# Substitutions in a nanobody against UPF0122 protein NE646_08690

The target is UPF0122 protein NE646_08690 from Eubacteriales: MSKNLEIALLCDFYGELLTEKQRDCIVLYYDQDLSLGEIAENTGITRQGVRDSIKRGEATLLEMEEKLGLCRRYRQMYQGLERITQEAKNISLLNDNYNSSAEIERSVKAILETVKEIGE

The starting nanobody, numbered sequentially along its chain, is: QVQLVESGGGLVQPGGSLRLSCAASGFGGRFDVYNWVRQPPGKGLEWVSAILGTGRAKYYADSVEGRFTIIRDNDKKMVYLQMTSLKTEDTAVYYCARVDVFDGFYLPEDVDPEGQGTQVTVSS

Predicted complex (target, then binder):
């Protein structure tokens, strides 16, 4: 029953390095939570072929993350963006309460807009 | 600094429907797993459903599969649990919980709720 949900996430980063069969099986298994038998029915291959494709795909995804670390780097970036957002909002609050500088508020808005663009 | 607030509970008749909401914030949400767990009266926590923060990978306990749907709305920073065909056995306090996928999360053992939860009562 336990699944390593890291695999589902890694497929966003490295799924193009998988064969089409491996990617299809992993998506059905992790994203749609199908059993091996249900995947076999959907794909027209044997249950053992499904198991083999998932195992090989998982190994590839884990190896790529171990070597490249792209997913962990993106996680660190988003954590940083959230911290920057919180600090900018705190600056805006302090400005409203004490100085009410239009120049400070424009800078805060520019920071928040840049953070939004980086985060998407 | 995670802030999760549950809402949407209430009293419904068997066969009814209800949608629970969980307000979740922050930019890191795609790297989290959002969970619904429940605590029936006089019992321990029971895992119900999970969704990866990207909105794709969705998981359900056998007891609710086919009746409940978990939904992630990244724009509104919300997680929902759409419940249909409710049974008296679904009566519980429902909690949402957030776990970072890289902290070794595996369904369903790694979830600790932090909020107050929302009461769902299914009764004639």

All structures and outcomes here are computed, not measured.

## F to K at position 31 and F to I at position 102

In the starting design, the first reference, binder F31 packs against target L9, F13, C71, Y74, R75 and Y78, and binder F102 against E6, L9, C71 and R75. Following these substitutions, the predicted complex is less stable, so the reference stands. No reliable pose emerges, but lysine probably suits this largely hydrophobic patch poorly.

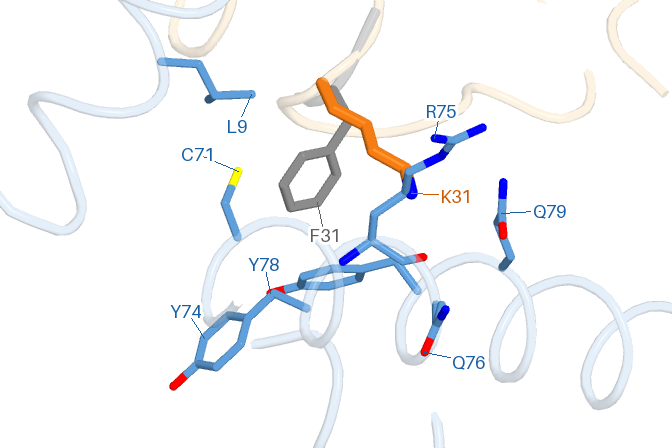
F to K at position 31, overlaid on the reference pose near target L9, Y74 and Y78, with the old side chain gray, the new orange and target residues blue. Each close-up shows one of several predicted models, with close polar atoms joined by dashes; the description keeps to bonds found in a majority of the models.

## T to V at position 54 and Y to L at position 106

Binder T54 grazes target L9 and D12, while binder Y106 rests on K3 and N4. Predicted affinity turns out lower. The variant cannot be placed with confidence, so contacts offer no explanation.

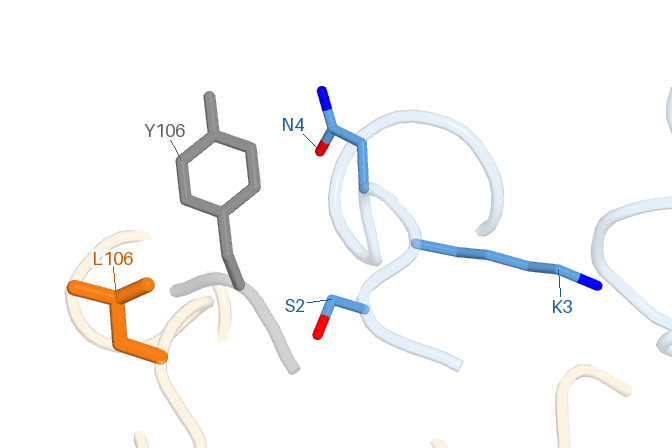
Y to L at position 106, near target S2, K3 and N4.

## V to M at position 33 and K to Y at position 58

Binder V33 touches target L5, and binder K58 shares a backbone hydrogen bond with target D31. The variant's modelled hold is looser. Its pose is uncertain, although the longer methionine may crowd L5.

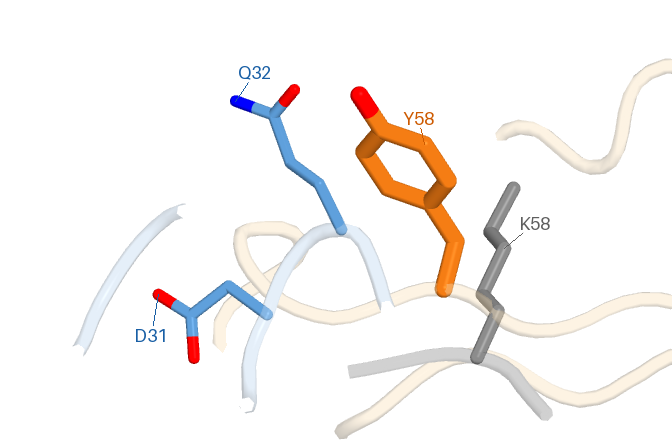
K to Y at position 58, near target D31 and Q32.

## T to F at position 54 and K to T at position 58

Binder T54 lightly contacts target L9 and D12, and the binder's backbone at K58 bonds to target D31. Computed affinity worsens. Without a dependable pose, the added ring and the lost charge both remain possible causes.

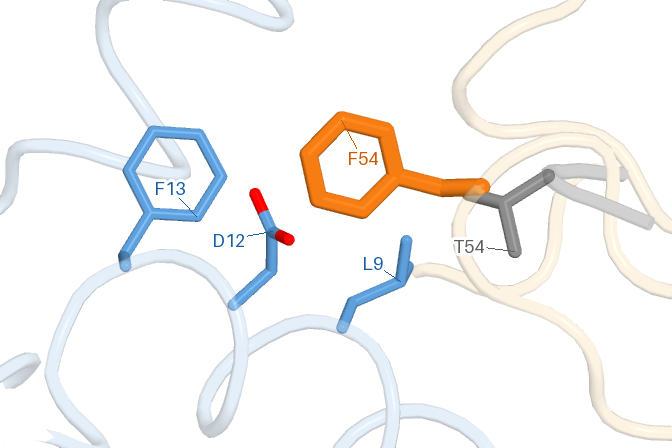
T to F at position 54, near target L9, D12 and F13.

## R to S at position 56 and L to N at position 107

Binder R56 forms salt bridges with target D12 and D31 and a hydrogen bond to the A8 backbone; binder L107 rests on target L5. Predicted binding is enhanced, and this variant becomes the reference.

S56 only brushes the two aspartates, and N107 has no lasting contact. Binder T54 now packs against and hydrogen-bonds to target D12, binder F105 gains target N4, and binder V101 loses L5. A smaller residue at 56 may let T54 settle against D12, though neither substitution is isolated.

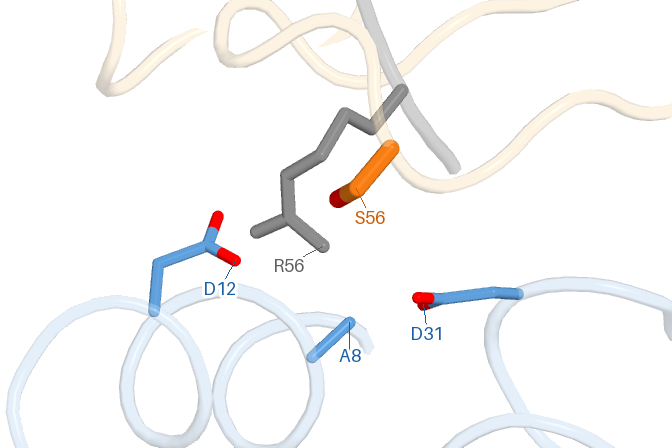
R to S at position 56, near target A8, D12 and D31.

## F to Y at position 31

Binder F31 sits among target L9, F13, C71, Y74, R75 and Y78. With tyrosine, the modelled complex is far less stable and has no trustworthy pose. Only a hydroxyl is added, suggesting that the pocket lacks room or a partner for a polar group.

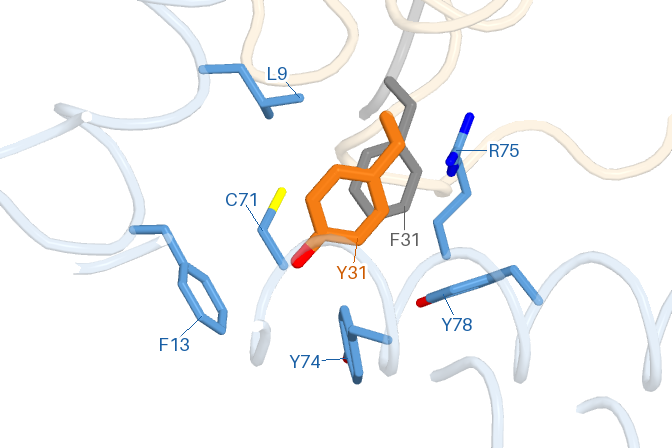
F to Y at position 31, near target F13, C71 and Y74.

## F to L at position 27 and S to L at position 56

Binder F27 lies against target Y78, L81, E82, V115 and G119, with a backbone hydrogen bond to E82; binder S56 skims target D12 and D31. Expected affinity turns out much lower. The pose is unresolved, but leucine may underfill the first site or sit badly beside the aspartates.

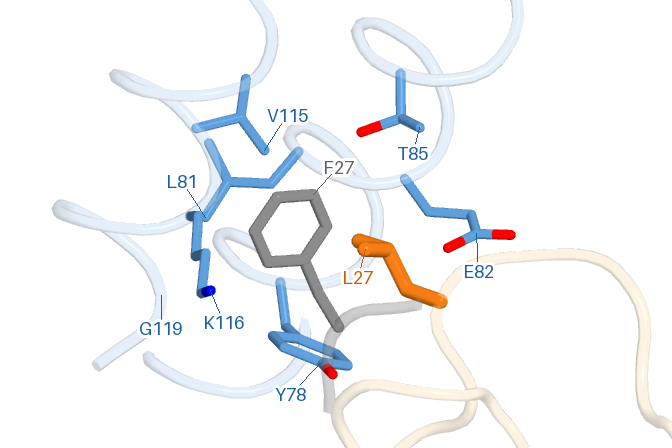
F to L at position 27, near target Y78, L81 and V115.

## F to I at position 27 and G to V at position 28

Binder F27 covers the patch around target L81 and V115, and neighbouring G28 just reaches target Y78. The predicted hold is far looser, with no convincing pose. Two β-branched residues could distort the loop, besides removing its aromatic ring.

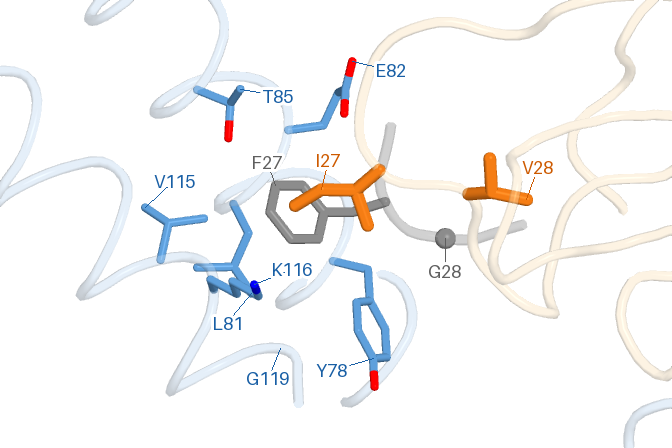
F to I at position 27 and G to V at position 28, near target Y78, L81 and E82.

## F to Y at position 31 and F to W at position 105

Binder F31 occupies its hydrophobic pocket, and binder F105 lies along target S2, K3 and N4. Computed affinity worsens sharply, and placement is uncertain. Tyrosine at 31 causes a large loss alone, so the tryptophan cannot be judged.

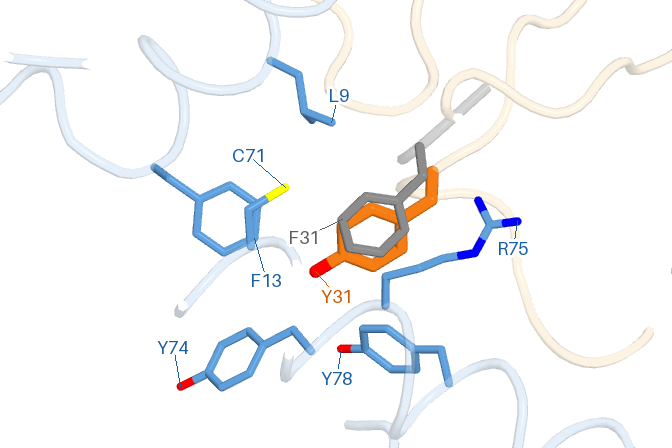
F to Y at position 31, near target L9, R75 and Y78.

## K to R at position 58 and F to E at position 105

Binder K58 bonds to target D31 backbone to backbone, while binder F105 contacts S2, K3 and N4. Predicted binding is essentially unaffected, and the reference is kept. R58 only grazes D31, while E105 touches S2 and K3 and hydrogen-bonds to S2. This polar stretch apparently does not require an aromatic partner at 105.

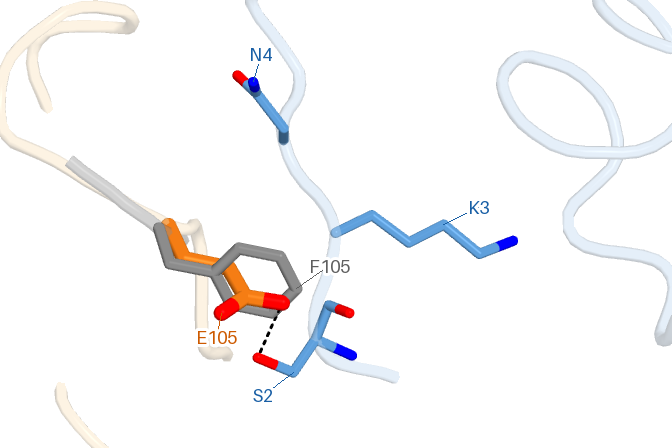
F to E at position 105, near target S2, K3 and N4.

## F to W at position 27 and A to K at position 57

Binder F27 contacts target Y78, L81, E82, V115 and G119, and binder A57 touches D31. The variant shows a large loss of predicted affinity and no reliable pose. Tryptophan may be too bulky, though the lysine could also contribute.

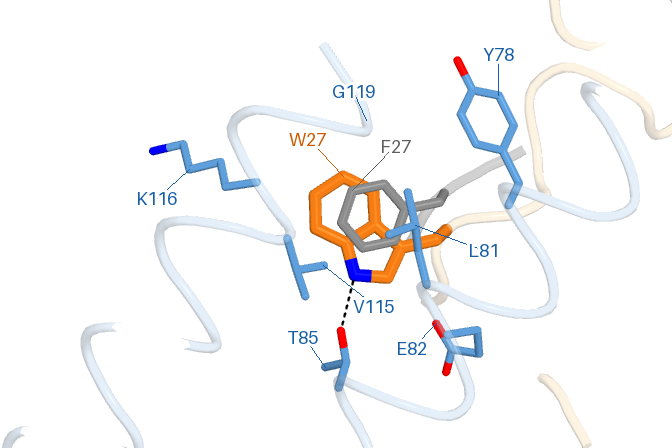
F to W at position 27, near target L81, V115 and G119.

## F to L at position 105

Binder F105 rests on target S2, K3 and N4. Leucine brings a gain in predicted affinity and is carried forward. L105 keeps only N4, and binder W47, L52 and F102 lose contact with target M1, L9 and C71, respectively. These losses do not explain the gain.

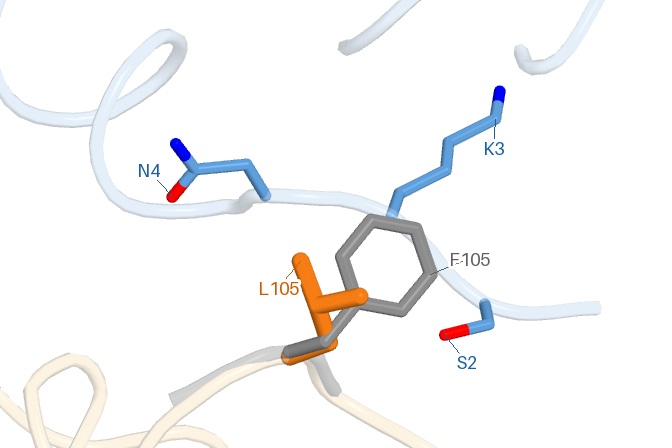
F to L at position 105, near target S2, K3 and N4.

## Y to F at position 106

Binder Y106 now packs against target M1 and L5 and shares a backbone hydrogen bond with K3. Following the substitution, the computed complex is less stable. F106 retains only M1, although the W47, L52 and F102 contacts return. The hydroxyl may help position the residue along the target's N-terminus.

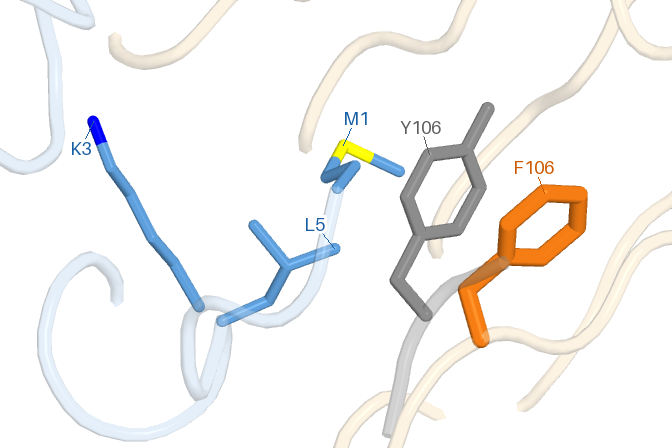
Y to F at position 106, near target M1, K3 and L5.

## R to I at position 30 and P to H at position 108

Binder R30 forms a salt bridge with target D12, and binder P108 touches M1. Predicted affinity turns out higher, and both substitutions enter the reference.

I30 packs against target F13, and H108 hydrogen-bonds to the M1 backbone. Binder S56 gains a hydrogen bond to D12, while binder L52 and L105 reach target L9 and K3, respectively. Isoleucine plausibly extends the hydrophobic contact, and histidine supplies the backbone NH that proline lacks; either could account for the gain.

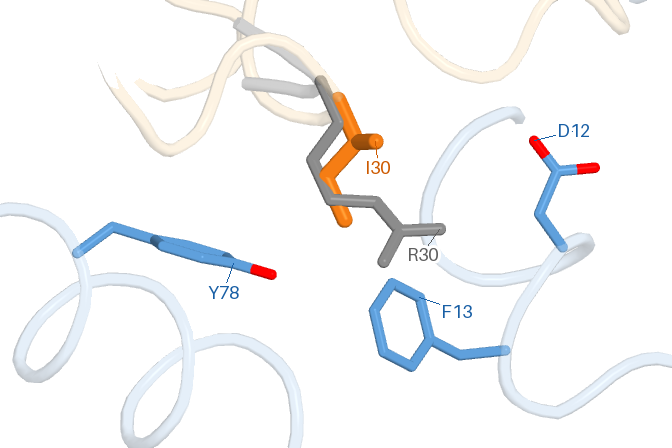
R to I at position 30, near target D12, F13 and Y78.

## A to Y at position 57 and K to D at position 58

Binder A57 rests on target D31, which binder K58 now only brushes. The variant's modelled hold is looser. Y57 reaches target A8, Y30 and D31, but D58 brings a negative charge close to D31, and binder Y59 loses its packing against target D33. Repulsion may outweigh the added contact.

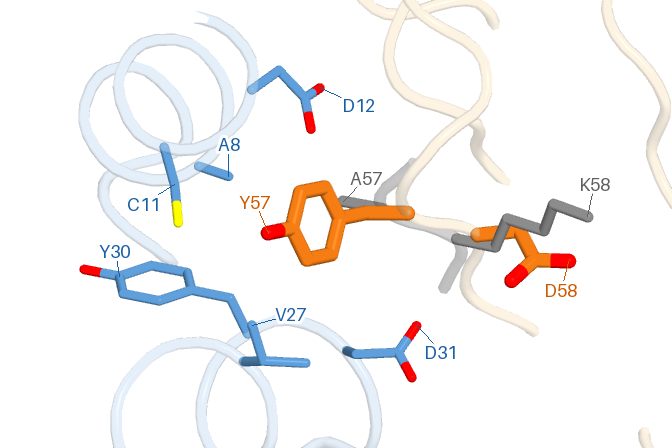
A to Y at position 57 and K to D at position 58, near target A8, Y30 and D31.

## F to R at position 102 and N to Y at position 107

Binder F102 contacts target E6, L9 and R75, and binder N107 touches S2. Predicted affinity worsens greatly. R102 keeps only the like-charged R75, Y107 finds no steady partner, and the backbone bonds from binder Y106 and H108 to the target's N-terminus disappear. Repulsion and a displaced loop are both plausible causes.

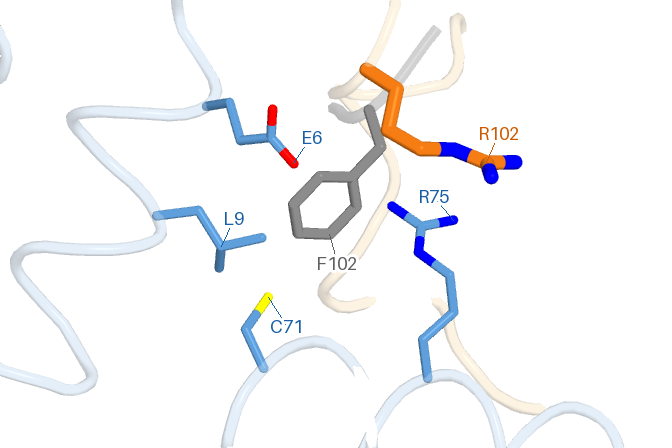
F to R at position 102, near target E6, L9 and R75.

## Y to N at position 59

Binder Y59 packs against target M1, L5 and D33 and hydrogen-bonds to the Y30 backbone. Predicted binding is strongly diminished by asparagine. N59 only bonds to D33, and binder L105, N107 and H108 each lose a contact with the target's N-terminus. The tyrosine probably helps hold that segment in place.

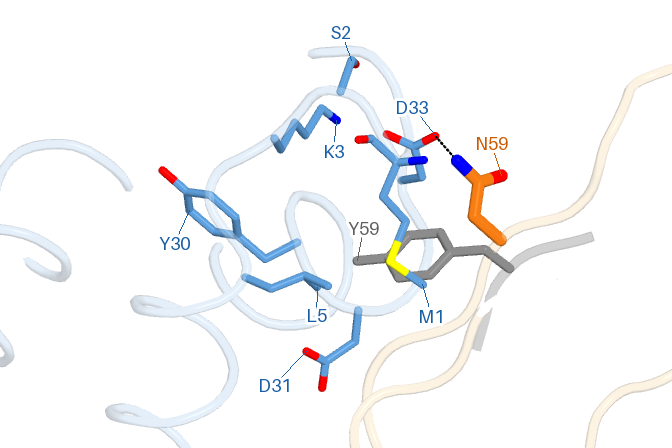
Y to N at position 59, near target M1, L5, Y30 and D33.

## S to T at position 56

Binder S56 hydrogen-bonds to target D12. The variant's predicted affinity is about level with the reference, so serine stays. T56 keeps the bond and adds packing against D12, suggesting that the shared hydroxyl matters more than the extra methyl.

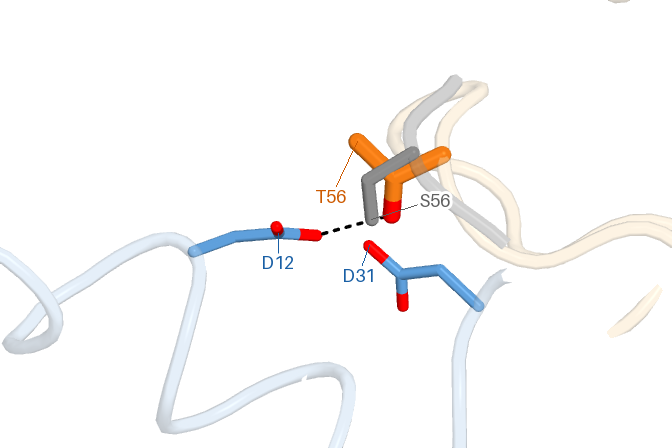
S to T at position 56, near target D12 and D31.

## What the predictions favor

The best design combines R to I at position 30, R to S at 56, F to L at 105, L to N at 107 and P to H at 108. Its interface is confidently modelled, and its predicted binding is far better than that of the start.

Its sequence is: QVQLVESGGGLVQPGGSLRLSCAASGFGGIFDVYNWVRQPPGKGLEWVSAILGTGSAKYYADSVEGRFTIIRDNDKKMVYLQMTSLKTEDTAVYYCARVDVFDGLYNHEDVDPEGQGTQVTVSS

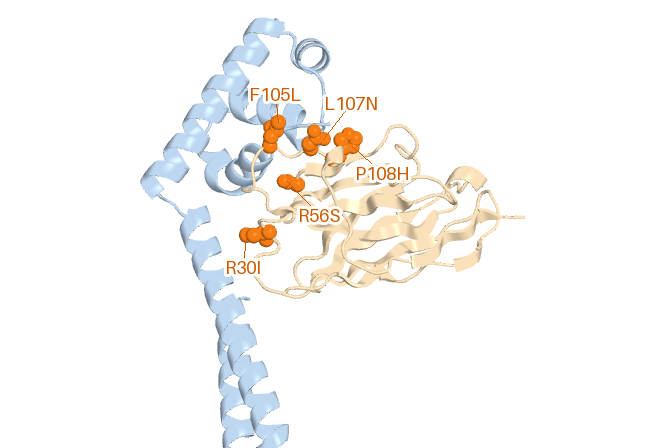
The whole final complex, with the target pale blue, the binder pale orange and side chains that differ from the start as orange spheres.

The predictions favor an aromatic core: binder F31 in the pocket between target L9, F13 and Y74, and binder Y59 and Y106 against target M1 and L5. Single substitutions support each. Binder F27, near target L81 and V115, and binder F102, near L9 and R75, also appear important, though they are changed only in pairs.

Around this core, the favored binder offers small hydroxyl side chains at 54 and 56 to target D12, aliphatic residues at 30 and 105, and backbone hydrogen bonds from 106 and 108 to the target's N-terminus. Its D100 forms a salt bridge with target R75 that no variant tests.

The predictions discourage polar groups at binder position 31, loss of either core tyrosine and, less certainly, replacing binder F27 or placing like charges beside target D31 and R75.